Fitting a minibinder to an HPt domain

A methionine on one of the target's helices sits within reach of two different helices of the binder, and its flexible, greasy side chain is a good landmark for everything that follows. The target is an HPt domain-containing protein from unclassified Anaerolineae, possibly just one domain of it. The binder is a helical miniprotein of 94 residues.

Here is the target: MNHIDPNALDPYREMMGDEADAFVADILNTYLSNSNQLVNSIETCFASGDIATFTRAAHTLKGNSAMFGAQTLTGLALQLEQAGKTNHLENLQPIIAQLKVEYEIVRQELTELRRTLPG

And here is the starting binder: GLDDIREIFREFQRALKRLARAARDDDGDEIEIRLAKAEFKRIAKKALKRLREDEDDDDSPLEKLIRRRARKQLMRALEELARDDGDDRRRRRR

Predicted complex (target, then binder):
Amino acid sequence: MNHIDPNALDPYREMMGDEADAFVADILNTYLSNSNQLVNSIETCFASGDIATFTRAAHTLKGNSAMFGAQTLTGLALQLEQAGKTNHLENLQPIIAQLKVEYEIVRQELTELRRTLPG
Amino acid sequence: GLDDIREIFREFQRALKRLARAARDDDGDEIEIRLAKAEFKRIAKKALKRLREDEDDDDSPLEKLIRRRARKQLMRALEELARDDGDDRRRRRR
Repeated sequence: MNHIDPNALDPYREMMGDEADAFVADILNTYLSNSNQLVNSIETCFASGDIATFTRAAHTLKGNSAMFGAQTLTGLALQLEQAGKTNHLENLQPIIAQLKVEYEIVRQELTELRRTLPG
Repeated sequence: GLDDIREIFREFQRALKRLARAARDDDGDEIEIRLAKAEFKRIAKKALKRLREDEDDDDSPLEKLIRRRARKQLMRALEELARDDGDDRRRRRR
């Protein structure tokens, strides 16, 4: 039961030809280097009442995670984004906690996928 | 965002597959290959235009990476097709 789809990037690989492995590695490195900040922003901006930044971080995490077929993480990020957009902010802490747990699983699976590639 | 970029890649991939299929068909018509090349050019140029128009300074690092690499690859594909058109005009007889 994978929390990502390891084949989600196949269209990009096909487009890139002999550079496919390097491109996927760059995508993975970029996601892994920046996604912790998005998760931290979701948590800290919610706590501080910066709902605009919270909502944007959720939106970005949703889009980036969907790229890998991470459906559970994407769905949690969507709920948080919608909550911010509609200002329905009640009882979001359990959803944020779930998102942090799911993000760690996705991060570990993407880290393992990254190890199968050169560089 | 990334949904738009994914749509661009899917359209490009479909056009590439149609062109590859047309070129491999033993009964392939020179007109069919020419139409597939024209459609591929149209989609690639549309994709390049969309990638430039949709670019935003607030794009995430991942979005910026993918736009840059997609634009580079689309430009290479158009250049390769332009060279291939010259060669195909000389060799396209059955």

Every structure and every verdict on binding comes from computation, with no experiment behind it. Each step makes one or more replacements in the binder and is compared with the parent, meaning the best design up to that point.

We begin in the binder's third helix with I66T. Ile66 rests against the target's Phe23, Ile27 and Met67. The replacement is predicted to be harmless, and the parent stays. Threonine keeps Met67 and trades the other contacts for Tyr12. Elsewhere, binder Arg10 meets the target's Pro11, while Arg76 loses its salt bridge to Glu19. Threonine branches as isoleucine does, which may let it fill enough of the space.

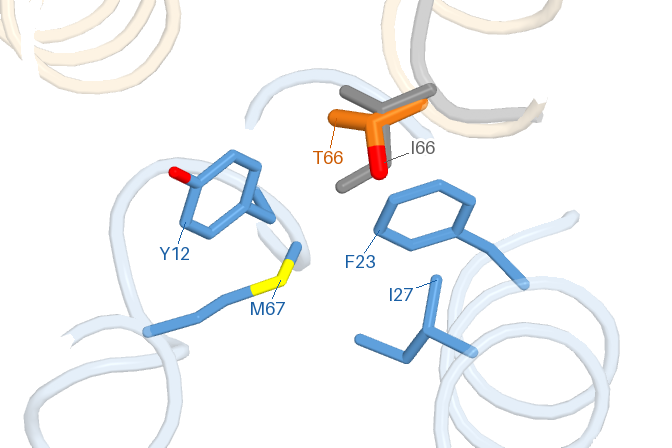
I66T beside the target's Tyr12, Phe23, Ile27 and Met67, with the old side chain gray, the new one orange and target residues blue. The close-ups each come from a single predicted structure, whose polar contacts are dashed; the text counts only contacts that most of the models share.

Next door is L65R, replacing a leucine that lies on the target's Asp26 and Ile27. Predicted affinity is far lower, and the complex no longer settles into a trustworthy arrangement. We might have imagined arginine pairing with Asp26, but there are no reliable contacts to read. Possibly a long, charged side chain is a poor cover for Ile27.

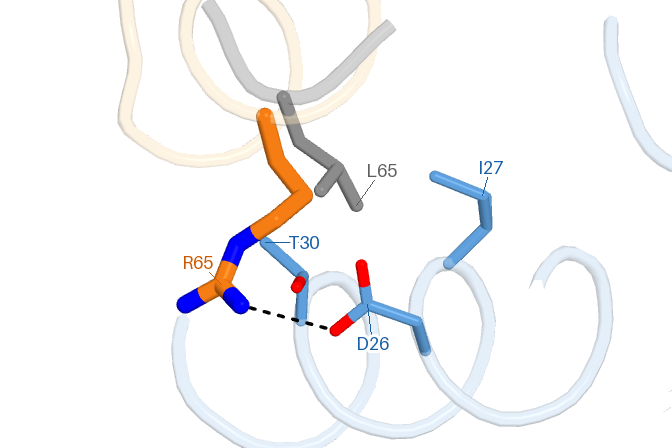
L65R with the target's Asp26, Ile27 and Thr30.

Farther along the helix, L74N changes a leucine that leans on our landmark, the target's Met15. This design is predicted to bind much worse. Asparagine only grazes the methionine. A polar amide is a poor partner for a greasy side chain, so the likely cost is lost hydrophobic burial.

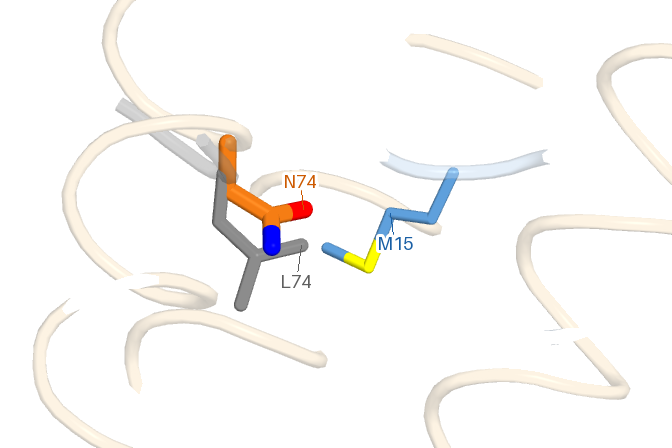
L74N with the target's Met15.

Now we take R6L and Q73W together. Arg6, in the first helix, lies against the target's Tyr12. Gln73 touches the target's Met15 and Met16 and hydrogen-bonds to the Met15 backbone. The pair is predicted to be harmful. Yet leucine and tryptophan keep those same contacts, hydrogen bond included, so the contacts do not explain the loss.

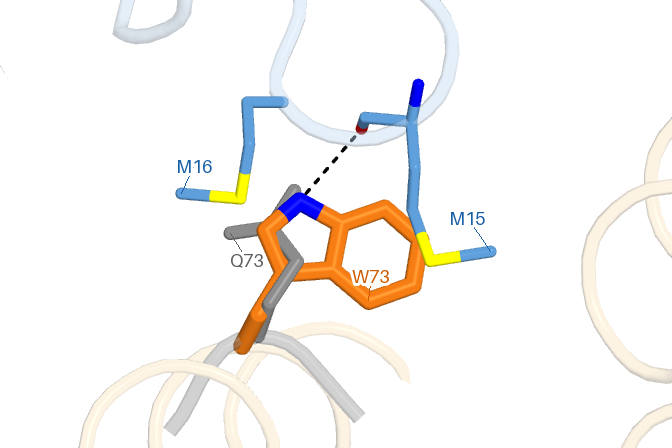
Q73W with the target's Met15 and Met16.

F12A removes a binder ring that sits against the target's Met15. Predicted affinity is about unchanged, and we keep the parent. Alanine makes no lasting contact with the target, which suggests that this ring contributes little, perhaps because other binder residues also cover the methionine.

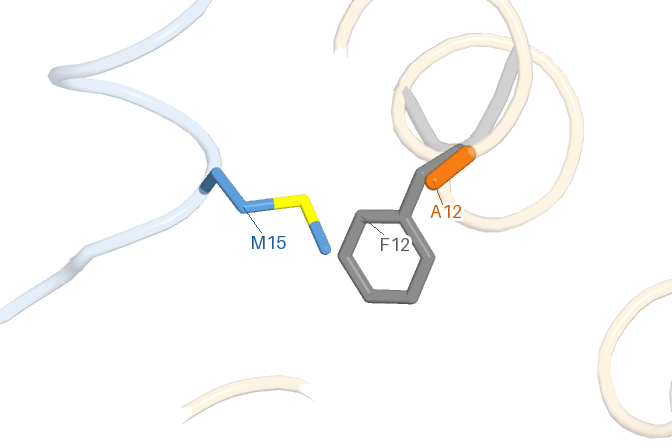
F12A with the target's Met15.

With A70L we go from small to large, at an alanine that only brushes the target's Met15 and Met16. The design is predicted to bind about as well as the parent, so it is set aside. Leucine does settle against Met15, but in these surroundings that contact seems to add little.

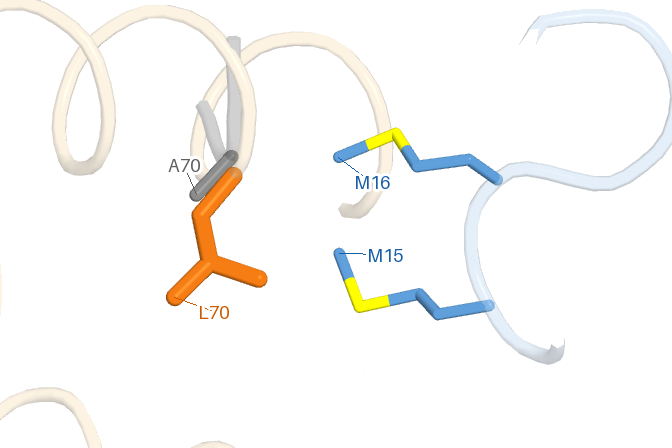
A70L with the target's Met15 and Met16.

The next step pairs P61H with L62I near the start of the third helix. Pro61 touches the target's Asn34, and Leu62 nestles among its Ile27, Thr30, Asn64 and Met67. Predicted affinity is lower. Histidine still meets Asn34, while isoleucine exchanges Ile27 for Tyr31. That shift could matter, as could losing a proline well suited to starting a helix. We cannot separate the two.

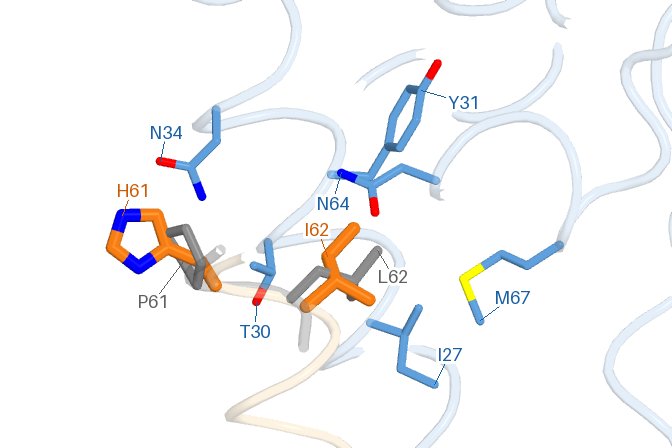
P61H and L62I with the target's Ile27, Thr30, Tyr31, Asn34, Asn64 and Met67.

Then come K17R and L65A. Lys17 hardly reaches the target's Glu14, and Leu65 covers its Asp26 and Ile27. The result is predicted to bind worse. Arginine remains at the fringe of Glu14, alanine only skims Asp26, Ile27 and Thr30, and binder Arg69 closes against Asp26. Lost coverage at position 65 is a plausible cause, though it is not tested alone.

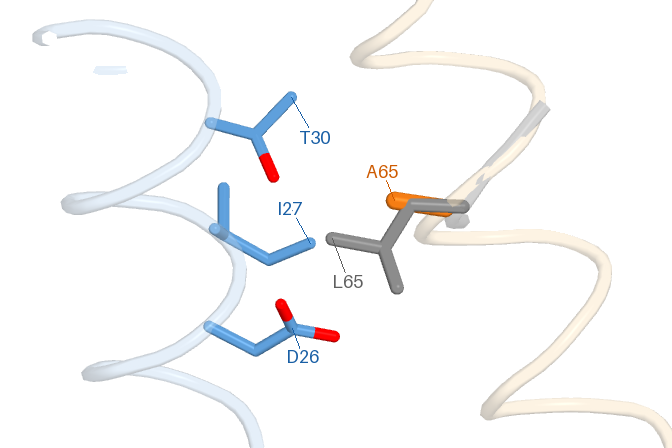
L65A with the target's Asp26, Ile27 and Thr30.

L62I and L65M change two leucines that share the target's Ile27, with Leu62 also touching Thr30, Asn64 and Met67, and Leu65 touching Asp26. Together they are predicted to be harmful. Methionine keeps the old contacts and adds Phe23, while isoleucine again leaves Ile27 for Tyr31. Both designs carrying L62I have fallen behind, hinting that shape matters as well as greasiness, although each carries another replacement.

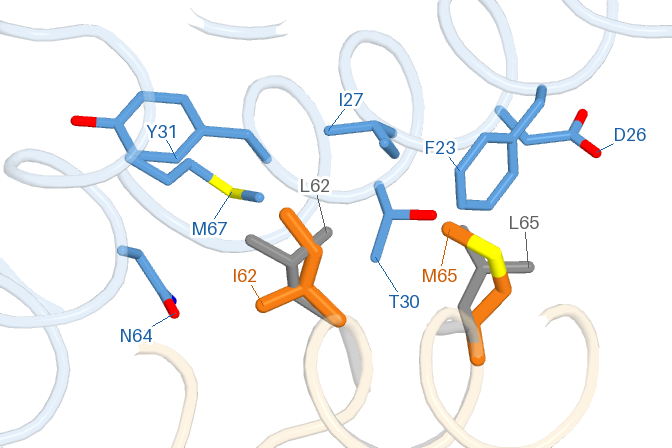
L62I and L65M with the target's Phe23, Asp26, Ile27, Thr30, Tyr31, Asn64 and Met67.

Now R6L comes alone, replacing the arginine against the target's Tyr12. It is predicted to be harmless, and the parent stands. Leucine touches both Tyr12 and Pro11, so the charge seems dispensable. This points to Q73W, or its combination with R6L, as the source of the earlier loss.

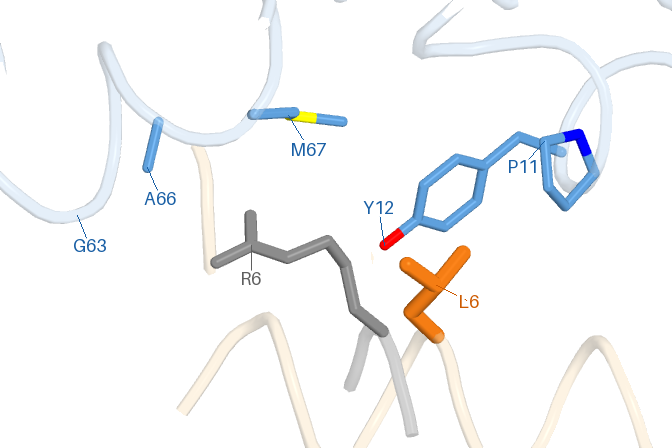
R6L with the target's Pro11, Tyr12, Gly63, Ala66 and Met67.

We stay in the first helix for F9V and K17R. Phe9 lies on the target's Tyr12 and Met15, while Lys17 is just at the edge of its Glu14. Predicted affinity is much higher, and this design becomes the parent. Valine keeps the old contacts and adds Pro11. Arginine now lies along Glu14 and forms a salt bridge with it, and binder Leu16 reaches Glu14 too. Perhaps the smaller valine lets the helix sit closer, since Arg17 made no such bridge when Phe9 was present. Neither replacement can claim the gain alone.

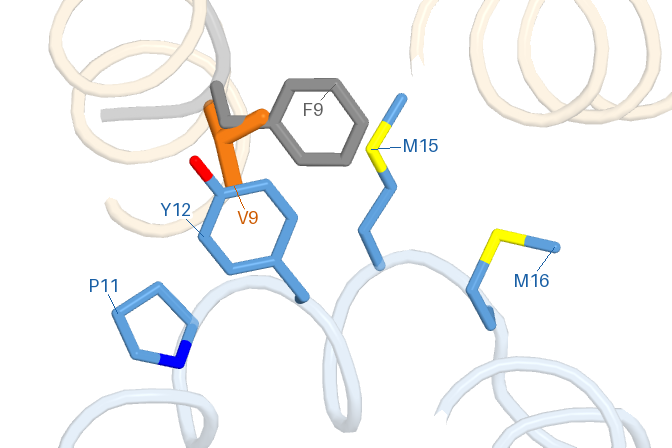
F9V with the target's Pro11, Tyr12, Met15 and Met16.

On this parent we try A70L, where the alanine now rests against the target's Met15. The design is predicted to bind better and takes over as parent. Leucine touches the target's Tyr12 as well as Met15. Binder Ile66 gives up a contact with Tyr12, and Gln73 gains a hydrogen bond to the Met16 backbone. The same replacement made no real difference earlier, so the changes in the first helix may have created a space that leucine can usefully fill.

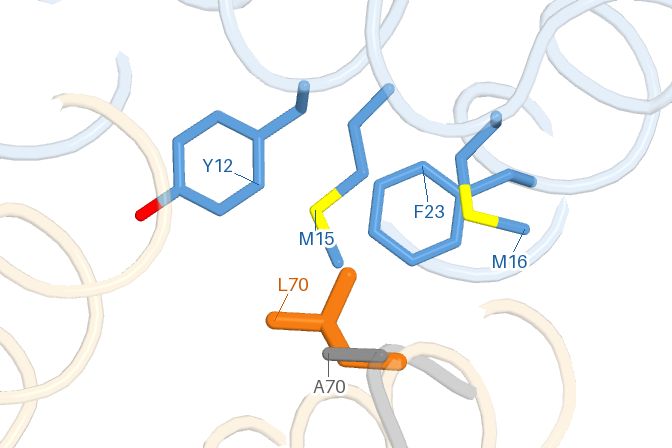
A70L with the target's Tyr12, Met15, Met16 and Phe23.

D84E lengthens an acidic side chain that has no regular contact with the target. Predicted affinity hardly moves, and the replacement is not kept. Glutamate also stays clear of the target, as we might expect for so modest a change away from the interface.

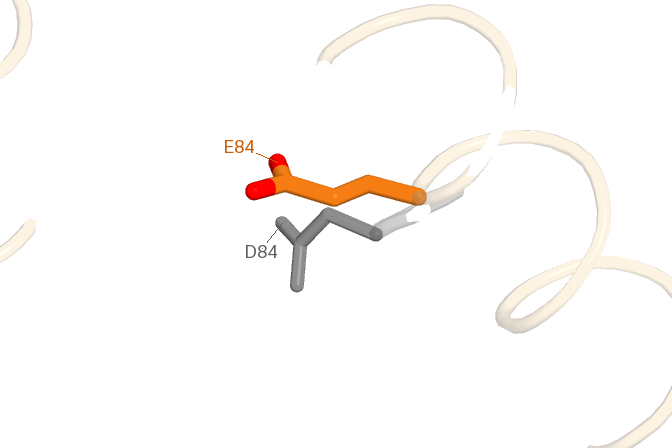
D84E, with no target residue near enough to draw.

Next are V9S and P61E. Val9 sits among the target's Pro11, Tyr12 and Met15, and Pro61 touches its Asn34. This combination is predicted to be very harmful. Serine barely reaches valine's partners, glutamate only skirts Thr30 and Asn34, and binder Arg17 no longer lies snugly along Glu14. Polar side chains seem to loosen both sites, though we cannot apportion the damage.

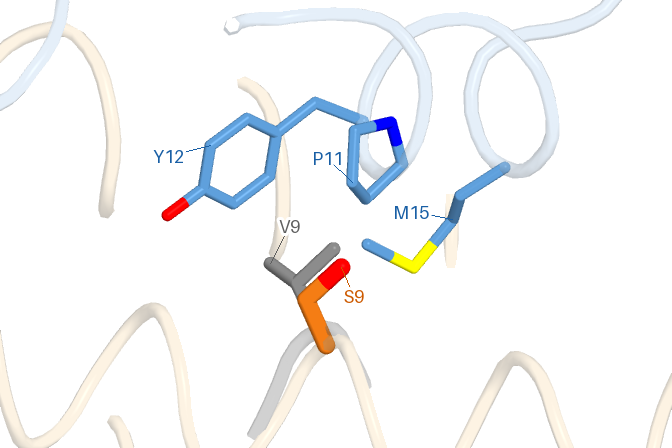
V9S with the target's Pro11, Tyr12 and Met15.

R17F and R76M exchange two arginines for hydrophobic residues. Arg17 holds the salt bridge to the target's Glu14, while Arg76 only brushes its Asp18 and Glu19. The design is predicted to bind worse. Neither new side chain keeps a stable contact, and binder Leu16 also loses Glu14. These acidic spots probably suit positive charge better. The lost bridge is the natural suspect, though it is not isolated.

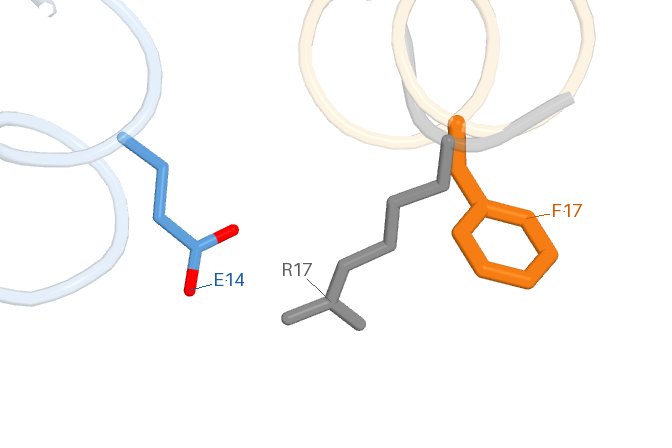
R17F with the target's Glu14.

Q13V and L16Q swap polar and greasy character along the first helix. Gln13 touches the target's Pro11 and Glu14 and hydrogen-bonds to the latter, while Leu16 lies against Glu14. The pair is predicted to be helpful and is kept. Valine rests on Glu14 and Met15, which the new glutamine only grazes. Elsewhere, binder Ser60 gains a hydrogen bond to the target's Asn64, and Gln73 loses its bond to the Met16 backbone. Extra cover for Met15 may outweigh the lost bonds, but the two replacements share the credit.

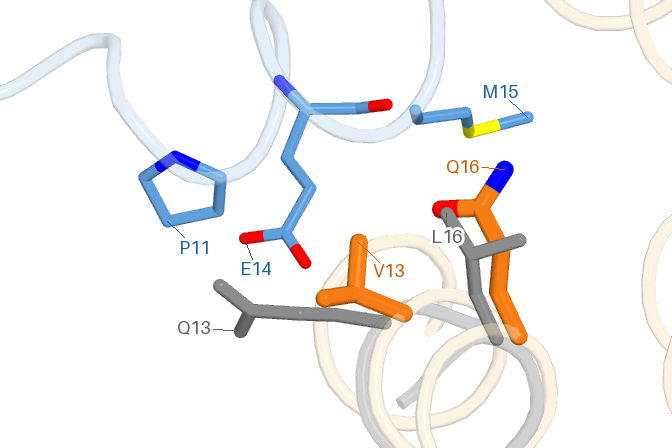
Q13V and L16Q with the target's Pro11, Glu14 and Met15.

That gives us the best design of the run, carrying F9V, Q13V, L16Q, K17R and A70L. It is predicted to bind far better than the starting binder, with a confidently modelled interface.

Its sequence is: GLDDIREIVREFVRAQRRLARAARDDDGDEIEIRLAKAEFKRIAKKALKRLREDEDDDDSPLEKLIRRRLRKQLMRALEELARDDGDDRRRRRR

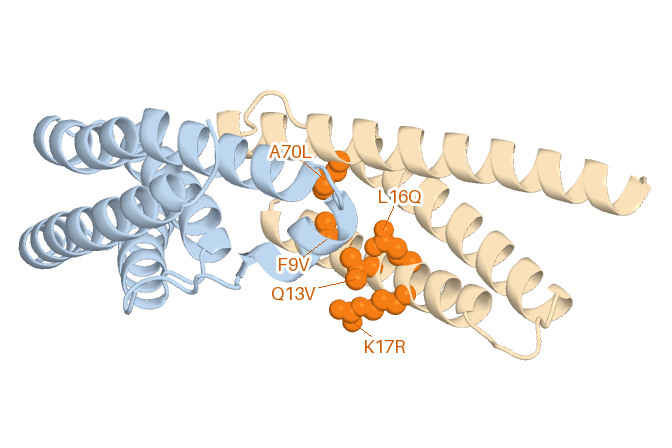
The whole final complex, with the target pale blue, the binder pale orange and the side chains that differ from the start as orange spheres.

So what does this target want? The predictions favor a hydrophobic collar around its Met15, supplied by the binder's Val9, Val13, Leu70 and Leu74, with Val9 and Leu70 also reaching Tyr12. Position 9 does best as a compact, nonpolar residue, at least alongside Arg17, and leucine at 70 helps only once that pair is in place. Around the target's Phe23 and Ile27, the predictions favor keeping the binder's leucines at 62 and 65, with Pro61 beside the target's Asn34.

At the rim, they favor polar partners: binder Arg17 for the target's Glu14 and Gln73 for its Met15 backbone. The best model also pairs Arg69 with Asp26 and Ser60 with Asn64, though neither binder position was varied. Binder positions 6, 12, 66 and 84 tolerate the replacements tried.

The clearest things to avoid are arginine at 65 and asparagine at 74. With less certainty, since they came in pairs, the predictions also discourage serine at 9, phenylalanine at 17, isoleucine at 62, tryptophan at 73 and giving up Pro61.